Antibody mutations at the surface of ClpS

The starting design was an antibody Fv that sat against a mostly helical surface of ClpS, the ATP-dependent Clp protease adapter protein of Gammaproteobacteria. All structures and binding outcomes here were computed, not measured in the lab.

The target sequence: MRHANADQNASTSIVGTVGVPTGSAASDDDAEGSIVVKERPADPEVKPPPMFKVVLLNDDYTPQGFVVHVLMKFFYMDFDKAERLMLMVHTTGSAVIAIYPRDIAETKSEQVNHYAQENNYPLKSAVEQTDED

The starting design: VH: EVQLVESGAEVKKPGSSVKVSCKASGYTFSNYVMHWVRQAPGQGLEWMGGIWSKFGMPYYAQKFQGRVTITADESTSTAYMELSSLRSEDTAVYYCARQENGKFSVMAVWGQGTTVTVSS VL: QSALTQPASVSGSLGQSVTISCTGTSSDVKDLYLVSWYQQHPGKAPNLMIYENKRPSGVSNRFSGSKSGNTASLTISGLQAEDEADYYCSSYVLKLGWVFGGGTKLTVL

Co-folded model of the target and the binder:
């Protein structure tokens, strides 16, 4: 499956593969990095809180390996999922990484943007409310 | 000026190991992935793996998993590729190549190549 | 055998155009990502000519790249004697990493 598997063991190893072991892609598939935590249900008169997408945006300067690293680090994707999502961002211009309640989505997006800035890359994510209801 | 200078030619016996170095200059070493690509006599190019030293991230082609170790020393701006359990088929020129710092991360800067000959 | 197939050789006359193809042929190659083309003269390291459909600074505009489906193409117009070399395509292939085609020897007649 993943060809860069020597990296699996190095939990501190950032996959320097743009490359072969951590999305929607996440919307296409049961993406493991997309964790939606549902609150307790049960009150029929209370609408569930609105959910928000974390969307990763393509740019011309951020190395593909850094994108994979970010997806694994902050969204806990395995390499295969992170690689697939990175390629989707490259080919389609953006991709939904995960869906969370508002506060969590905003925190995750800020973590990504801050980390990219610390490393001098223009990588950005954005938060968008989900389309439905 | 960006330069990649590899270590000198090697002659090795089967079953031994070889470690090729690639000294980089003219750029911030930790900001770029270094790849290793080999070419057997009369044959095509074959990617072996690479490393992004800033994040300590080696990665390997499946064919070489378990035989290749790729490392880097940021203090000397040097990348290393070690190939163990050498066979005659490992006779090749070994190139280091720097990935460009950009979205289309391709191998734009190449070392001069290191000839490794595996013979009894 | 490579997951990317190139013709073993192509030829063209001075001043003409040639096209070298690169096709994903294994079951693991569903799309070509990050396609690049390298020129290699005998005894020299490869030289990047095209990445995706763009040329690096300093590469002649006689070189162009395109992709359609699972096939990428390098076109060299206005052939010159110095274009005689080996040409390799490369692509990033899911699960395999970077893969090179087998190479194409271009002969300029």
């Amino acid at each position: 499956m993943r060809h860069a598997n020597a990296d699996q063991n190095a939990s501190t190893s950032i996959v320097g593969t743009v490359g072969v072991p951590t999305g929607s892609a996440a919307s296409d598939d049961d993406a493991e990095g997309s964790i939606v935590v549902k609150e307790r249900p049960a009150d029929p008169e209370v609408k569930p809180p609105p959910m928000f997408k974390v969307v990763l945006l393509n740019d011309d300067y951020t190395p593909q390996g850094f994108v994979v690293h970010v997806l694994m680090k902050f969204f806990y994707m395995d390499f295969d999922k992170a690689e697939r999502l990175m390629l989707m961002v490259h080919t389609t211009g953006s991709a939904v990484i995960a869906i969370y309640p508002r506060d969590i989505a905003e925190t995750k997006s800020e973590q990504v943007n801050h980390y990219a800035q610390e490393n001098n890359y223009p990588l950005k994510s954005a938060v968008e409310q989900t389309d439905e209801d | 000026e960006v330069q990649l200078v590899e270590s000198g030619a090697e002659v090795k016996k089967p079953g031994s190991s070889v470690k090729v170095s690639c000294k980089a200059s003219g750029y911030t070493f930790s900001n770029y992935v270094m790849h290793w690509v080999r070419q057997a006599p009369g044959q095509g190019l074959e990617w072996m793996g690479g490393i992004w030293s800033k994040f300590g991230m080696p990665y390997y082609a499946q064919k070489f998993q378990g035989r290749v170790t790729i490392t880097a020393d940021e203090s000397t701006s040097t990348a290393y590729m070690e190939l163990s359990s050498l066979r005659s088929e490992d006779t090749a020129v070994y190139y280091c190549a720097r990935q460009e710092n950009g979205k289309f991360s391709v191998m734009a800067v190449w070392g001069q190549g290191t000839t490794v000959t595996v013979s009894s | 055998q490579s997951a990317l197939t190139q013709p073993a050789s192509v030829s063209g006359s001075l001043g003409q155009s040639v096209t070298i193809s690169c096709t994903g042929t294994s079951s693991d190659v569903k799309d070509l990502y990050l396609v690049s083309w390298y020129q290699q003269h005998p005894g020299k390291a490869p030289n990047l000519m095209i990445y995706e459909n763009k040329r690096p600074s300093g590469v002649s505009n006689r070189f162009s790249g395109s992709k359609s489906g699972n096939t990428a193409s390098l076109t060299i117009s206005g052939l010159q004697a110095e274009d005689e070399a080996d040409y390799y395509c490369s692509s990033y292939v899911l699960k395999l990493g970077w893969v090179f085609g087998g190479g194409t020897k271009l002969t300029v007649l």

Binder residues are marked HC for the heavy chain or LC for the light chain, and numbering runs sequentially along each chain.

In CDR-H2, HC Trp52 and HC Phe55 lay against the patch around target Phe66. CDR-H3 reached target Asp60, Gln64 and His90, while the light chain covered the helical stretch from target Glu83 to Thr91. This was the first incumbent, the best design so far, on which new mutations were made and judged.

1. The first design changed HC Phe55 to Leu, LC Tyr33 to Met and LC Leu94 to His. The phenylalanine had touched target Phe66, His69 and Asn119, the tyrosine target Leu87 and Thr91, and the leucine target Glu83 and Leu87. As a result of these mutations, predicted affinity decreased. No reliable pose emerged, and the loss could not be assigned to any one change.

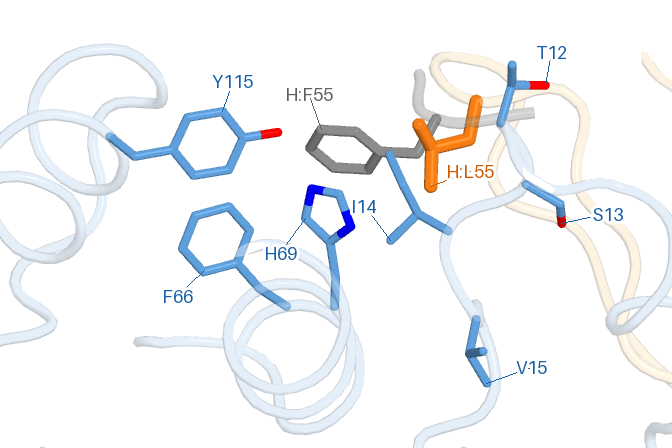
HC Phe55 to Leu is overlaid on the earlier pose, with the old side chain gray, the new one orange, and target residues including Phe66, His69 and Tyr115 blue. Dashes in these pictures mark polar contacts in a single prediction; only those that persist from model to model count as bonds in the text.

2. HC Phe55 to Gln replaced only the ring beside target Phe66, His69 and Asn119. The modelled interaction with the target suffered. The binder could not be placed with confidence, but a flexible polar amide was probably a poor substitute for a nonpolar ring among aromatic neighbours.

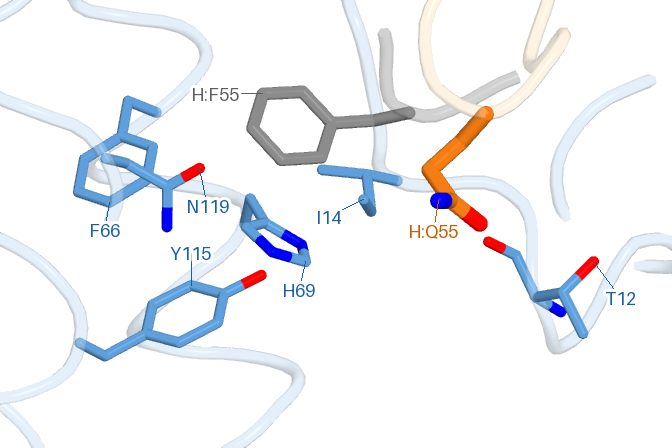
HC Phe55 to Gln is overlaid near target Phe66, His69 and Asn119.

3. LC Leu34 to Phe enlarged a CDR-L1 residue that rested on target Gln64 and His90. The predicted effect on binding was favorable, and this design became the incumbent. The ring kept both contacts and added target Leu87, suggesting that it covered nonpolar surface the leucine could not reach.

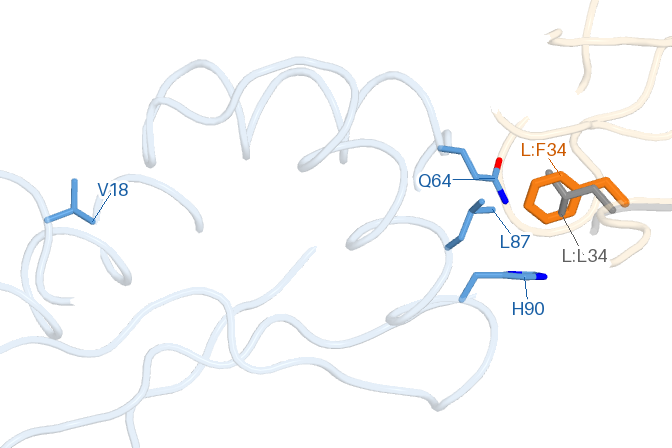
LC Leu34 to Phe is shown with target Gln64, Leu87 and His90.

4. Next door, LC Tyr33 to Lys exchanged the ring on target Leu87 and Thr91 for a charged chain. Computed affinity fell sharply. There was no dependable pose, though a charge would plausibly sit badly against that leucine.

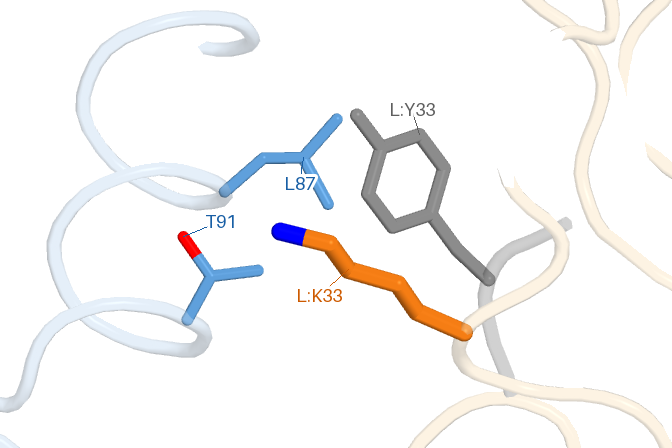
LC Tyr33 to Lys is overlaid beside target Leu87 and Thr91.

5. This design combined LC Phe34 to Gly, LC Tyr92 to Phe and LC Leu94 to Trp. The phenylalanine had contacted target Gln64, Leu87 and His90, the tyrosine had hydrogen-bonded to target Glu83, and the leucine had touched target Glu83 and Leu87. The predicted interaction suffered badly, and the pose was uncertain. Lost packing, a missing hydroxyl and added bulk were all possible causes.

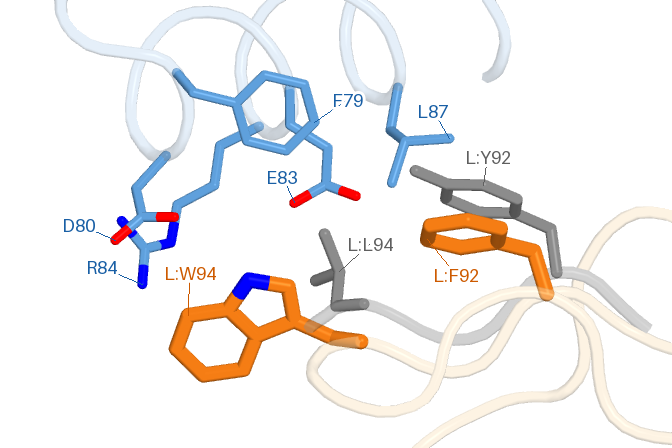
LC Tyr92 to Phe and LC Leu94 to Trp are overlaid near target Phe79, Glu83 and Leu87.

6. LC Lys95 to Ser removed a positive charge in CDR-L3 that lay close to target Arg84. The computed effect on binding was essentially null, and the incumbent stayed. The serine made a backbone hydrogen bond with target Met1, which HC Trp47 also touched, and HC Lys103 gained a hydrogen bond to target Asn58. Neither these contacts nor relief from the like charge seemed to count for much.

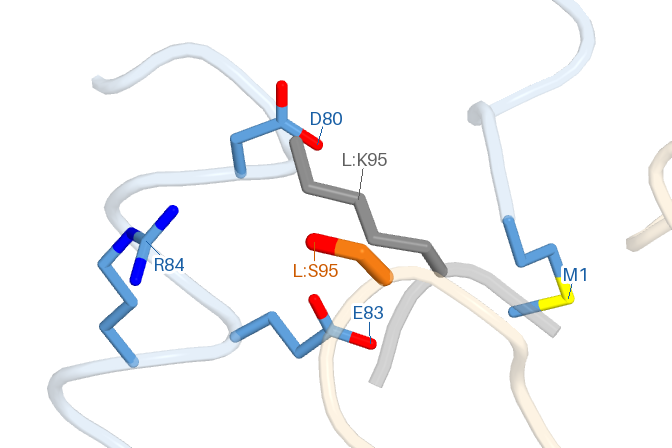
LC Lys95 to Ser is shown with target Met1, Glu83 and Arg84.

7. HC Lys103 to Glu reversed the charge of a CDR-H3 residue that held target Asp60 through a salt bridge and a backbone hydrogen bond. Predicted affinity decreased greatly. No trustworthy pose remained, but repulsion between the two carboxylates was a likely reason.

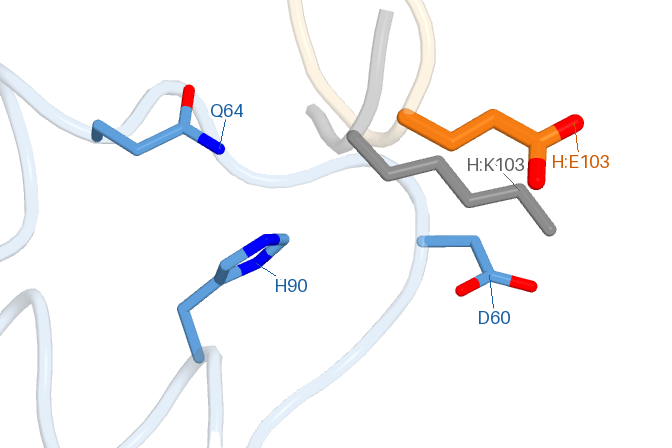
HC Lys103 to Glu is overlaid near target Asp60, Gln64 and His90.

8. LC Tyr33 to Gly removed the side chain that lay on target Leu87 and Thr91. The modelled interaction suffered severely, leaving the binder's placement in doubt. Together with the lysine result, this suggested that the ring's packing itself mattered.

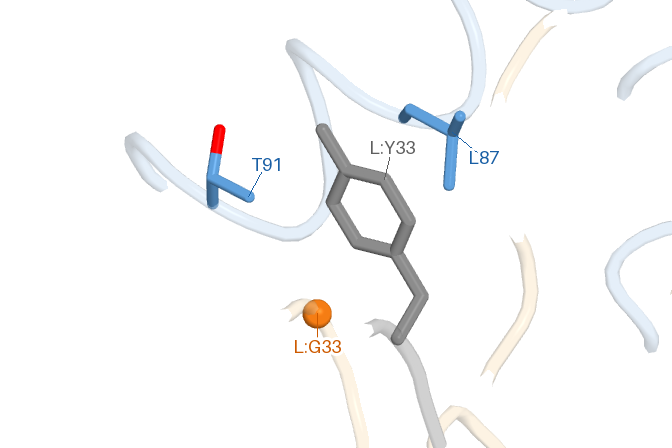
LC Tyr33 to Gly is shown beside target Leu87 and Thr91.

9. HC Trp52 to His put a smaller, more polar ring where the indole had spanned target Pro63, Gly65, Phe66 and Tyr121. The predicted effect on binding was strongly unfavorable. The complex could not be modelled reliably, but histidine probably offered too little nonpolar surface to cover that patch.

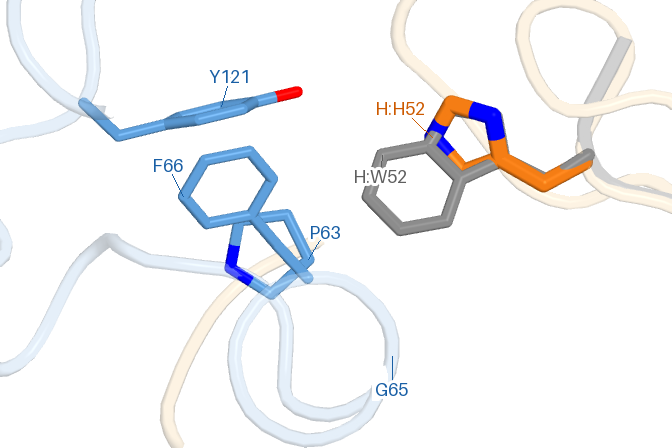
HC Trp52 to His is overlaid near target Pro63, Gly65, Phe66 and Tyr121.

10. This design changed HC Gly56 to Ser in CDR-H2, with HC Gln99 to Glu and HC Val106 to Ala in CDR-H3. None of the old residues had touched the target consistently. Predicted affinity increased greatly, and all three mutations passed into the new incumbent. The new residues made no lasting contact either, although HC Lys103 now reached target Tyr61. The contacts did little to explain so large a gain; a change in loop shape was possible, and no single mutation could be credited.

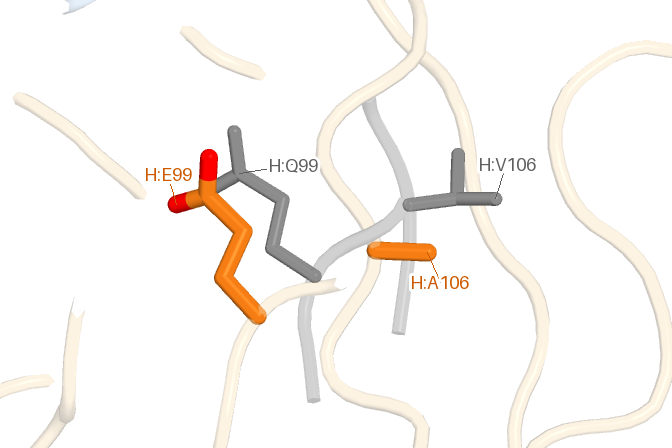
HC Gln99 to Glu and HC Val106 to Ala are shown, with no target residue near enough to draw.

11. HC Phe104 to Ile replaced a CDR-H3 ring that only grazed target His90. The computed interaction suffered heavily. The isoleucine brushed target Gln64 and Gly65, and HC Lys103 lost its contact with target Tyr61. The ring's slight contact hardly accounted for this, so it may have been supporting the loop's conformation.

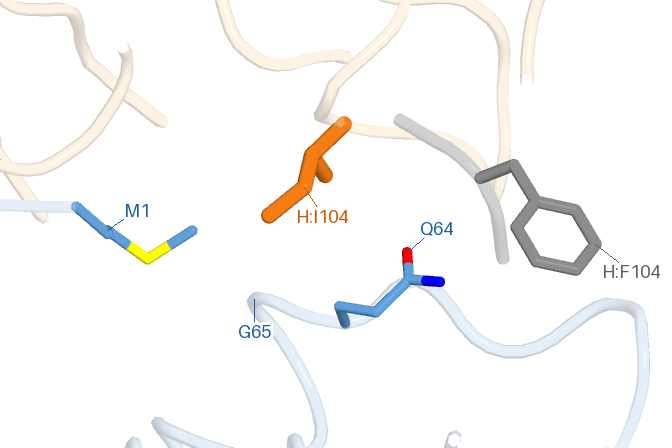
HC Phe104 to Ile is shown in the new pose near target Gln64 and Gly65.

12. HC Asn101 to Asp placed a charge on a CDR-H3 residue that hydrogen-bonded to target Tyr121. The expected effect on binding was unfavorable. The aspartate had no stable partner on the target, and HC Lys103 let go of target Tyr61, although HC Phe55 gained target Tyr115. The site may have preferred a neutral amide, which can donate a hydrogen bond.

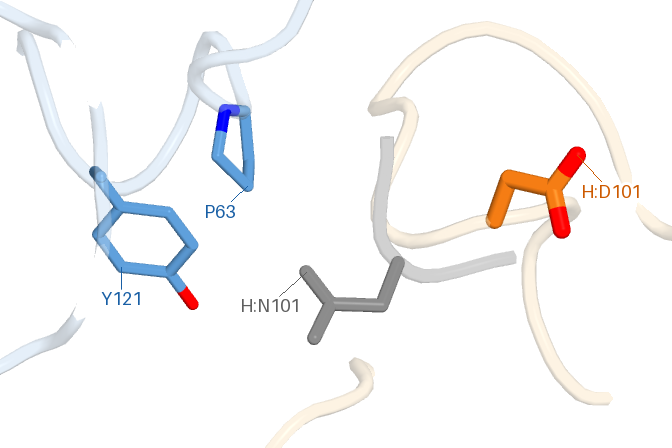
HC Asn101 to Asp is shown with target Pro63 and Tyr121.

13. This design joined HC Trp52 to Phe, HC Lys54 to Gln and LC Lys95 to Ser. In the incumbent, the tryptophan covered target Pro63, Gly65 and Phe66, HC Lys54 hydrogen-bonded to target Asn119, and the LC Lys95 backbone bonded to target Glu83. Modelled affinity decreased. The phenylalanine kept the same neighbours, the glutamine bonded to target Asn119 and Tyr121, and the serine only skimmed target Glu83. CDR-H3 also gained hydrogen bonds to target Asp59 and Gln64. The smaller ring might have cost more than these bonds returned, but it was not tested alone.

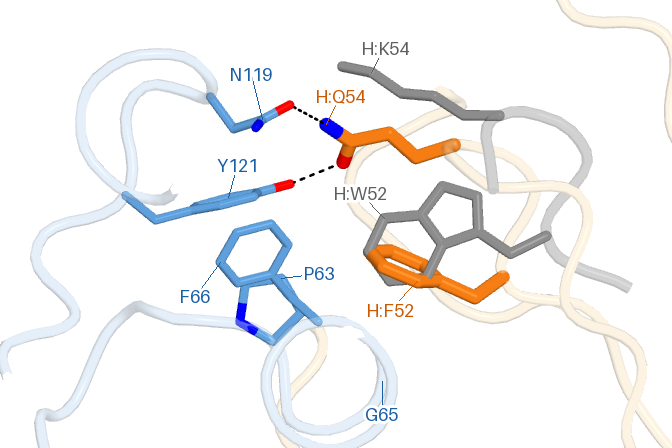
HC Trp52 to Phe and HC Lys54 to Gln are shown with target Pro63, Phe66, Asn119 and Tyr121.

14. LC Leu94 to Asn put a polar amide in place of the CDR-L3 side chain resting on target Glu83, Arg84 and Leu87. The predicted interaction benefited, and this design became the incumbent. The asparagine made no persistent contact, and the binder adopted a different pose. Giving up the leucine may have allowed a better fit elsewhere, since the local contacts did not explain the gain.

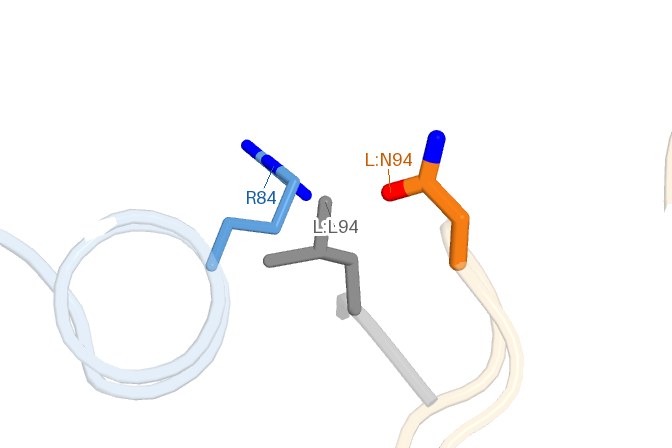
LC Leu94 to Asn is shown in the new pose near target Arg84.

15. This design changed HC Ser53 to Pro, LC Lys30 to Gly and LC Tyr33 to Gly. Only the tyrosine had held steady contacts, with target Leu87 and Thr91. The computed effect on binding was strongly unfavorable. The pose shifted, and none of the new residues settled against the target. Losing the tyrosine could have sufficed, as in design 8, though the other mutations might also have disturbed their loops.

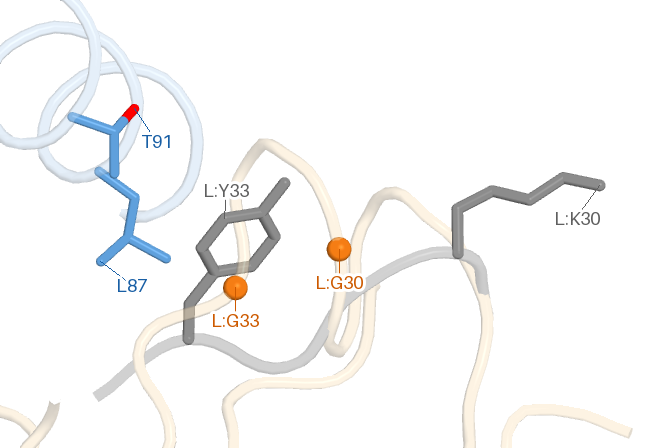
LC Tyr33 to Gly and LC Lys30 to Gly are shown with target Leu87 and Thr91.

16. HC Phe55 to Tyr added a hydroxyl to the ring lying among target Phe66, His69, Tyr115 and Asn119. Predicted affinity dropped steeply, and no convincing pose was found. The site probably had no room or bonding partner for the hydroxyl, consistent with its poor tolerance of polar glutamine.

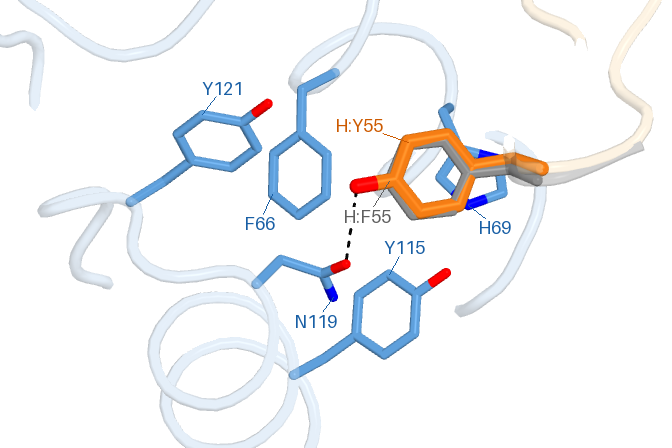
HC Phe55 to Tyr is shown among target Phe66, His69, Tyr115 and Asn119.

The best overall was design 14, which had a confidently modelled interface and was predicted to bind far better than the start. It carried HC Gly56 to Ser, HC Gln99 to Glu, HC Val106 to Ala, LC Leu34 to Phe and LC Leu94 to Asn.

Its sequence: VH: EVQLVESGAEVKKPGSSVKVSCKASGYTFSNYVMHWVRQAPGQGLEWMGGIWSKFSMPYYAQKFQGRVTITADESTSTAYMELSSLRSEDTAVYYCAREENGKFSAMAVWGQGTTVTVSS VL: QSALTQPASVSGSLGQSVTISCTGTSSDVKDLYFVSWYQQHPGKAPNLMIYENKRPSGVSNRFSGSKSGNTASLTISGLQAEDEADYYCSSYVNKLGWVFGGGTKLTVL

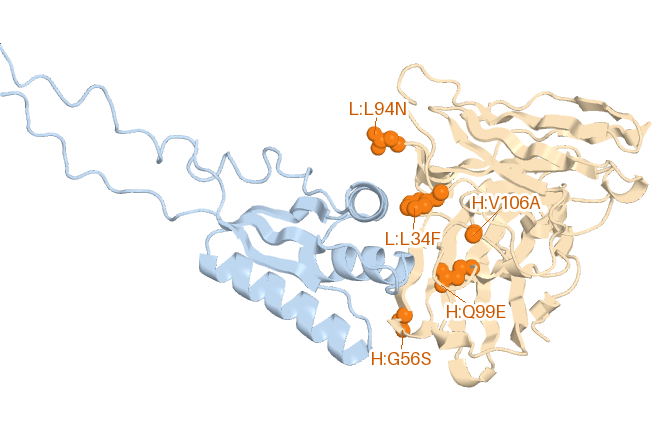
The whole final complex is shown with the target pale blue, the binder pale orange, and side chains that differ from the start as orange spheres.

Taken together, the predictions favored aromatic side chains on two patches of ClpS. One took the broad ring of HC Trp52 over target Pro63, Gly65 and Phe66, with the unsubstituted ring of HC Phe55 beside target Phe66, His69 and Tyr115. The other, around target Leu87, took LC Tyr33 and LC Phe34. Between them, in the final pose, the backbones of HC Gly102 and HC Phe104 hydrogen-bonded to target Gln64. HC Phe104 also met target Phe79, as did HC Trp47 and HC Tyr59, two residues that were never varied.

The predictions also favored Asn over Leu at LC 94, and HC Ser56, HC Glu99 and HC Ala106 as a set, although none steadily touched the target. They argued against shrinking HC Trp52, making HC Phe55 more polar, removing the ring of LC Tyr33 or HC Phe104, and, at least in the earlier poses, placing an acid at HC 101 or HC 103.